A lone arginine stands out on the surface we are looking at today, the only positively charged side chain in a mostly helical site rich in leucine and alanine. It belongs to the virulence factor membrane-bound polymerase C-terminal domain-containing protein of Paludibacterium denitrificans, and our sequence may cover just one domain.

Here is the target: MEKIIAIGRNPLWAMEADGVLANYLDPSRDQLALKKDIFERLAAYRPYPNLLTKLAVIQALDGQPALARQNIVLLLASYPDAAPVTYAMLQRRPEPEVQPLAELAKTAAEAYLKAGANTDA

And here is the starting nanobody: EVQLQASGGGLVQPGGSLRLSCAASGITVSRYAMSWYRQAPGKQREVVATILIVGALLYQDSVEGRFTISRDMAKNTVYLQMNSLKPEDTAVYFCNAVRRGRGLYEYWGQGTQVTVSS

Folding the sequences together gives this model.
């Protein structure tokens, strides 16, 4: 059975020019439409956890909470071990639109860590 | 060869209940994150409830407390118990299975119509 995975595991991505650009873009309201287009294109190509998280934040800020939730759920379904880092990233955000996403990640992270504790301690 | 067969939809009055079933073949439901999605006419499809591989339950805010997702390993079936139904729950409901392996594996079932009207 699986062991408890420490919080703070960070997938490092080395991507072509577009991936490098995404690492420097904060998913904030500043230039929202442009950032959304960039994150949507990159996520359609390679839906890595960091990218899905940023896309979800930008979608929530753009008034698309259903799409944002869908991307967080996809992330958590596809990368169960990313849940603690995803929660850490989302809980730091001050925007009220992001809080529901952080709650999803928290629920998944707690279950993920508990499952490791139950099987291996 | 993977099939997800959703059933249990129907017409119900506000406040009523329905139980959707998603019988899976070609996959084992415990090895996938299983979700119910819904799509109302003219709207984008949205995730309603998910049971993650580790058992965590995730719900859309508008259904939490009213809907319950579950899985029965012996029957290889996922359920959505829908209580206190409202007209805004009217949609086609789809079962979905996702896991990561050599790539992303995702499967969709056919939809089942849920209509809530007085």

Both are numbered sequentially, without an antibody numbering scheme. Every structure and binding outcome here is a prediction, and none has been tested by experiment.

At the start, the binder's framework lies against target L67, Q70 and V73, and forms a salt bridge with that arginine, R69. CDR1 touches target A77, CDR2 reaches from L76 across to A115, and CDR3 extends to S78, Y79 and D81. We compare each variant with the best design so far, the parent sequence.

We begin in CDR1 with A33L and S35D, and predicted affinity drops sharply. In the parent, A33 rests on target A77 and S35 grazes V73. The variant has no reliable pose. Leucine may crowd the helix, or aspartate may put a charge against a nonpolar surface.

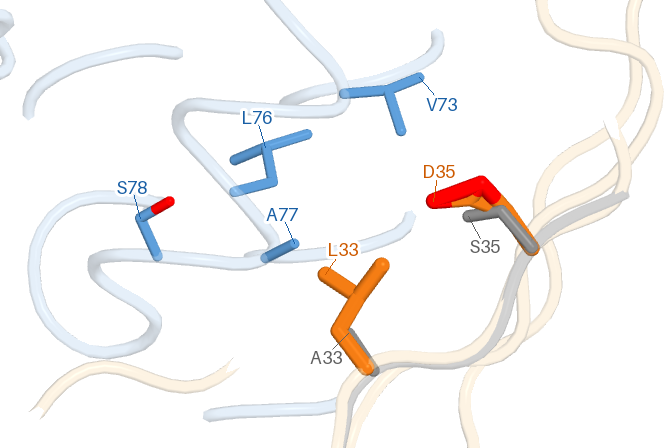
A33L and S35D, laid onto the parent's pose near target V73, L76, A77 and S78, with old side chains gray, new ones orange and target residues blue. Each close-up shows one of several predicted models, with close polar atoms joined by dashes; some don't hold up in repeat predictions, and the text doesn't count them.

Versus the parent, the variant with A33V in CDR1 and Y59W in CDR2 is probably a much weaker binder. The contact of A33 with target A77 and the backbone hydrogen bond from Y59 to target R69 give way to an uncertain placement. Both failures enlarge position 33, which suggests limited room, but neither changes it alone.

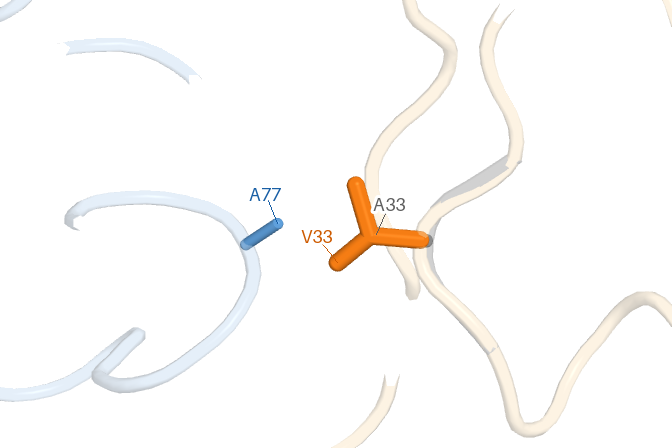
A33V, laid onto the parent's pose beside target A77.

Per the model, binding after L58N in CDR2 falls steeply. The leucine lies against target L104 and T107, and with asparagine the binder finds no convincing position. A polar amide is presumably a poor cover for this largely hydrophobic patch.

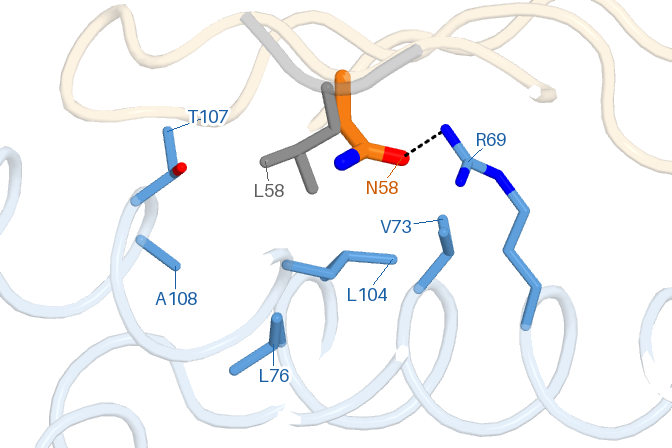
L58N among target R69, V73, L76, L104, T107 and A108.

Next to the parent, the variant with V54T in CDR2 and R100S in CDR3 is predicted to bind better. Threonine keeps valine's contact with target A111 but lets go of A115. Serine still touches target S78, while giving up arginine's hydrogen bond there, its contact with Y79 and its salt bridge to D81. Meanwhile, binder I53 gains target P80, and binder L104 gains target P47. Better seating of the loops may outweigh the lost polar bonds, though we cannot credit either substitution alone. Both enter the parent sequence.

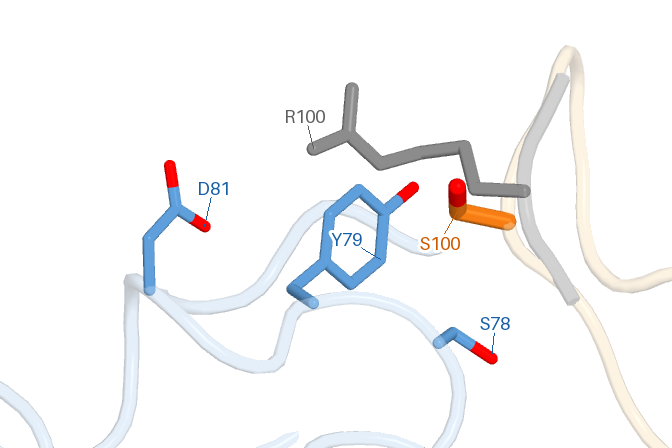
R100S near target S78, Y79 and D81.

R99A, in CDR3, leaves us with a far stronger predicted binder, and we carry it forward. The arginine only brushes target S78, and alanine only brushes A77 and S78. Elsewhere, binder Y59 recovers its backbone hydrogen bond to target R69, and binder Q44 leaves target L67. These shifts hardly explain so large a gain; perhaps removing a long, charged side chain helps the loop settle.

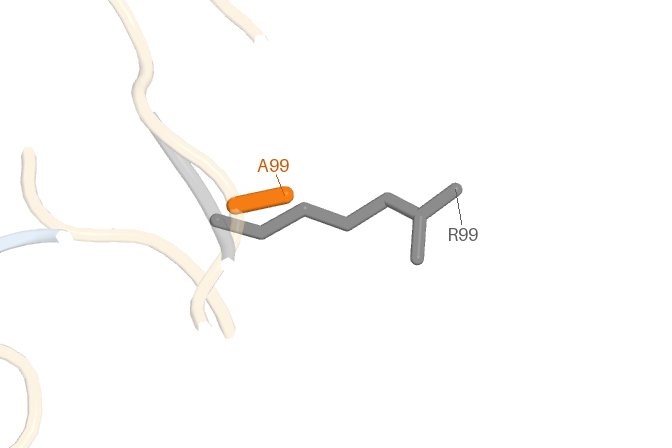
R99A, with no target residue close enough to be drawn.

If CDR3 takes on V98L and G101W, engagement will likely be badly impaired. Position 98 moves from target A77 and S78 to L74. Tryptophan keeps a backbone hydrogen bond to target S78, where glycine had one, and spreads over P47, L52, L74, S78 and Y79. However, binder L104 loses target P47 and L74, and binder E106 loses L74. The added bulk seems to displace useful neighbors.

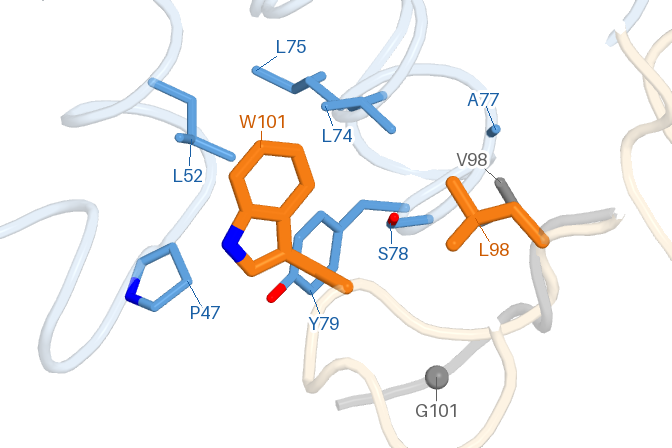
G101W and V98L, with the old binder laid onto the new pose, near target P47, L52, L74, S78 and Y79.

Predicted affinity goes down with S100N and E106F, both in CDR3. Asparagine touches target P80, as serine does in this parent. Glutamate lies against target L74, but phenylalanine finds no lasting contact, which may account for the decline.

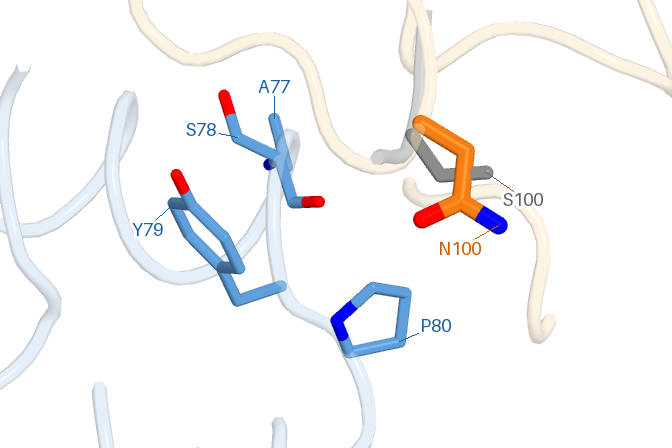
S100N near target A77, S78, Y79 and P80.

Versus the parent, S100E alone is probably the weaker binder. Glutamate keeps the contact with target P80, and binder Q44 regains target L67, so the contacts leave the drop unexplained. A negative charge near target D81 is one possible cost.

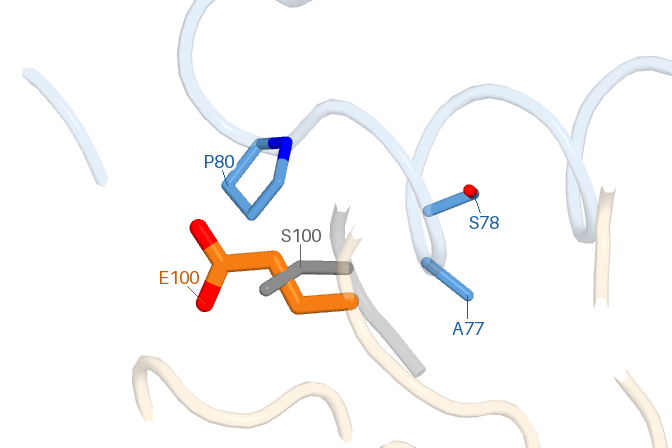
S100E near target A77, S78 and P80.

Per the model, I53R in CDR2 sends binding far downward. Isoleucine sits against the nonpolar ring of target P80, whereas the arginine variant has no dependable pose. This spot appears to suit a compact hydrocarbon better than a long, charged chain.

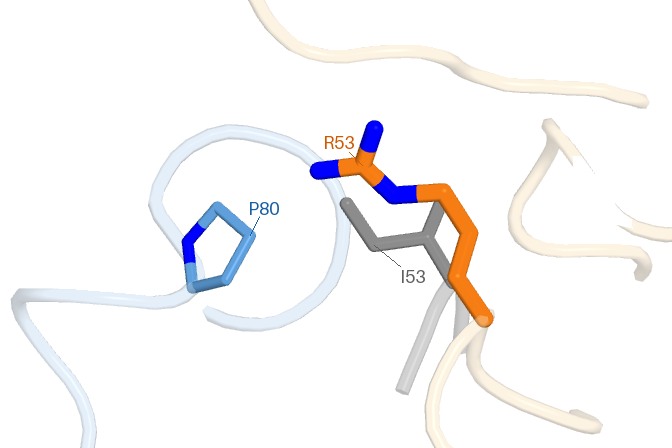
I53R beside target P80.

Next to the parent, the variant with T50S in CDR2 and L104I in CDR3 is expected to bind about equally well. Serine loosens threonine's contact with target V73. Isoleucine holds target P47 and L74 but loses L52, and binder Q44 picks up target L67. These conservative substitutions seem tolerated, and we keep the parent.

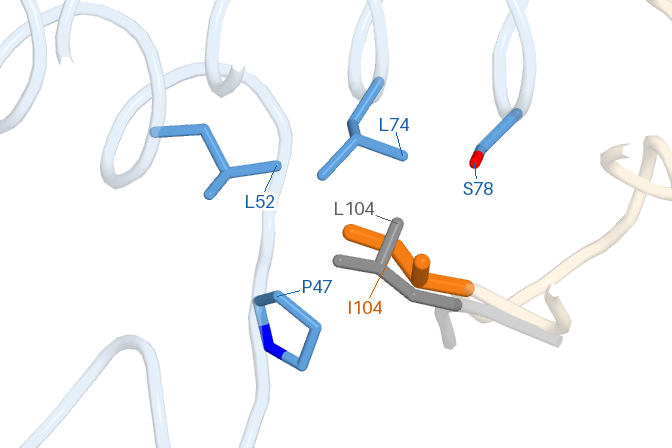
L104I near target P47, L52, L74 and S78.

L52V with T54V, both in CDR2, leaves a much weaker binder in the prediction, with no trustworthy pose. In the parent, binder L52 bridges target L76, A77 and A108, while T54 touches A111. Valine at 54 is compatible with the starting pose, so I suspect that shortening L52 does the damage, though it is not tested alone.

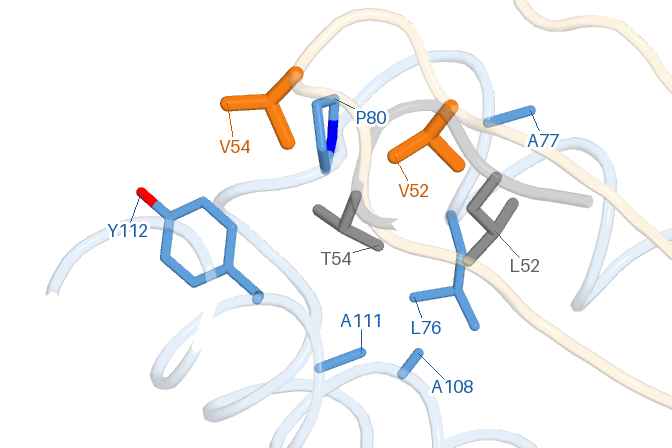
L52V and T54V near target L76, A77, P80, A108, A111 and Y112.

If CDR3 takes on S100P and G101S, engagement will likely be enhanced. Proline keeps the contact with target P80. Position 101 gives up its backbone-to-backbone hydrogen bond with target S78 and now just skims it. Binder R102 takes over that bond, and binder L104 adds another backbone hydrogen bond to S78. Adding proline and removing glycine both restrict a backbone, so together they may hold the loop in a favorable shape. This variant becomes the parent sequence.

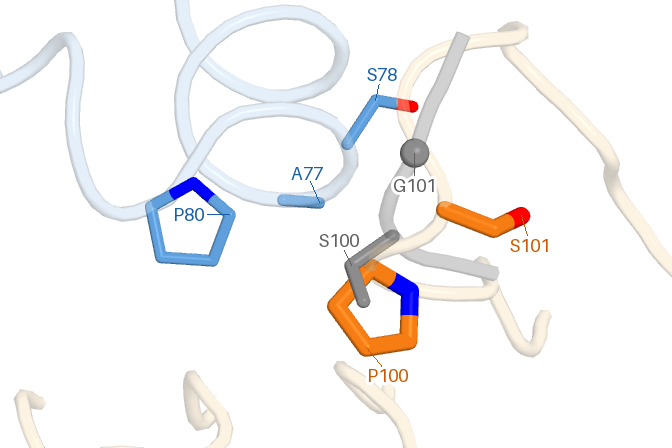
S100P and G101S near target A77, S78 and P80.

Predicted affinity falls with P100R, which restores the original residue. Arginine trades target P80 for contacts with S78 and Y79, including a hydrogen bond to the S78 backbone. Binder R102 loses its hold on those same residues, and binder L104 gains target S78 but loses P47. Arginine at 100 appears to compete with its own neighbors.

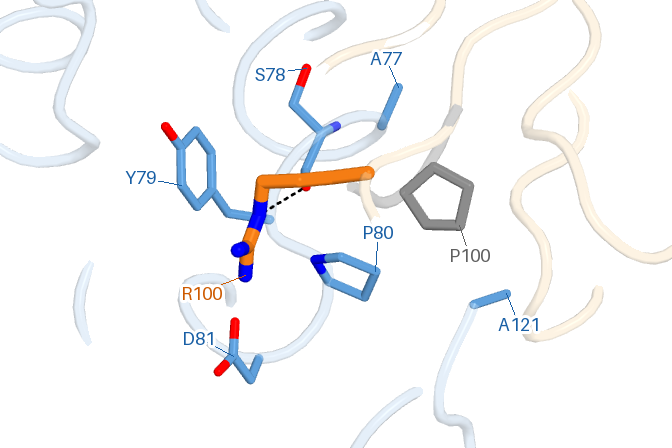
P100R near target A77, S78, Y79, P80 and D81.

Versus the parent, the variant with S35Y in CDR1 and E106F in CDR3 is probably far weaker. The light touch of S35 on target V73 and the contact of E106 with L74 are replaced by an unresolved pose. Tyrosine may not fit at 35, but E106F has also appeared in a weaker variant, so either could be responsible.

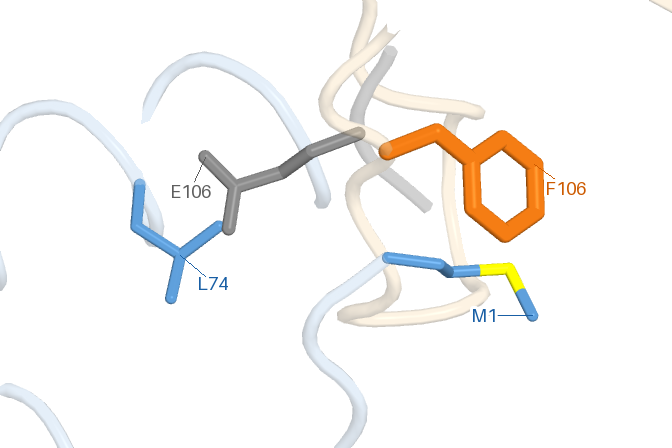
E106F near target M1 and L74.

Per the model, binding after T50S alone moves neither up nor down to any real extent. Without threonine's methyl group, the contact with target V73 fades, and binder L52 loses target L76. That methyl seems dispensable, and the parent stays.

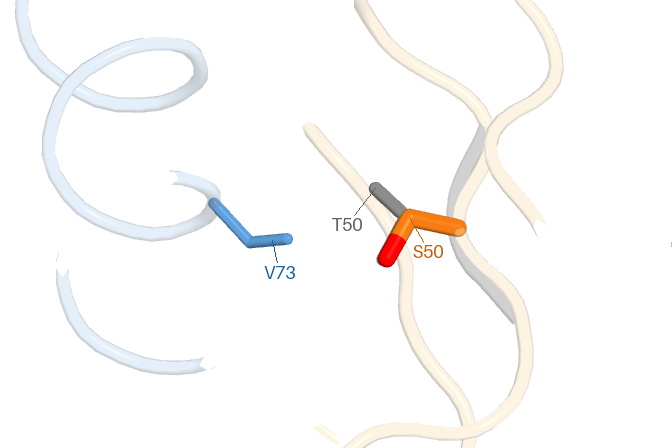
T50S beside target V73.

Next to the parent, the L58Y variant is predicted to bind far worse. Replacing the leucine that covers target L104 and T107 again leaves no credible pose. Since both the polar asparagine and the larger tyrosine fail, this patch probably selects for shape as well as hydrophobicity.

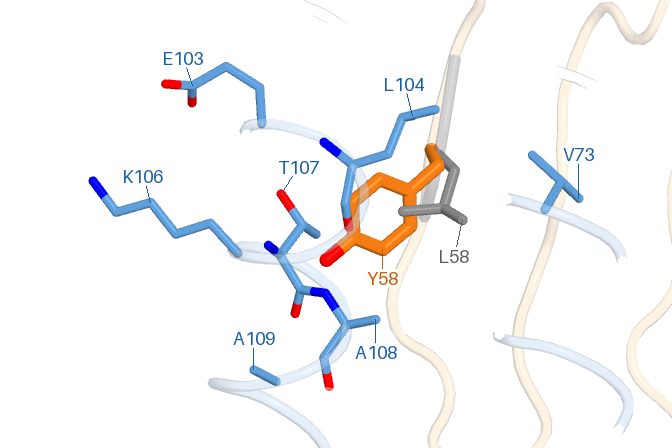
L58Y, laid onto the parent's pose near target V73, L104, T107 and A108.

The best design overall therefore carries V54T, R99A, R100P and G101S. It has a confidently modelled interface and is predicted to bind far better than the start.

Here is its sequence: EVQLQASGGGLVQPGGSLRLSCAASGITVSRYAMSWYRQAPGKQREVVATILITGALLYQDSVEGRFTISRDMAKNTVYLQMNSLKPEDTAVYFCNAVAPSRGLYEYWGQGTQVTVSS

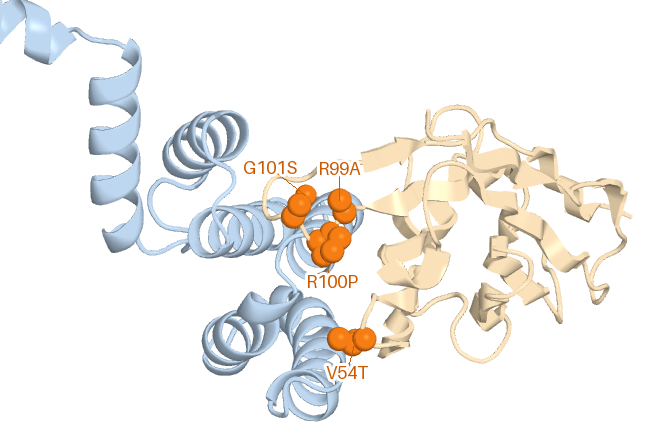
The final complex, with the target pale blue, the binder pale orange and side chains that differ from the start as orange spheres.

So what does this target want? The predictions favor aliphatic side chains of the right size in CDR2: leucine at 58 against target L104 and T107, isoleucine at 53 against P80, and probably leucine at 52 across L76, A77 and A108. Position 50 accepts threonine or serine. Small residues at 33 and 35 look safest, although they are only ever changed in pairs with another position.

In CDR3, the predictions favor alanine at 99 and proline followed by serine at 100 and 101. This arrangement lets binder R102 and L104 make backbone hydrogen bonds with target S78. R102 also reaches target Y79 and forms a salt bridge with D81, while binder L104 covers target P47, L52 and L74, supported at L74 by binder E106.

The predictions argue against arginine at binder positions 53, 99 and 100, glutamate at 100, and asparagine or tyrosine at 58. They also suggest caution with extra bulk at 98, 101 and 106. On this surface, a large side chain that makes new contacts can cost its neighbors more than it brings.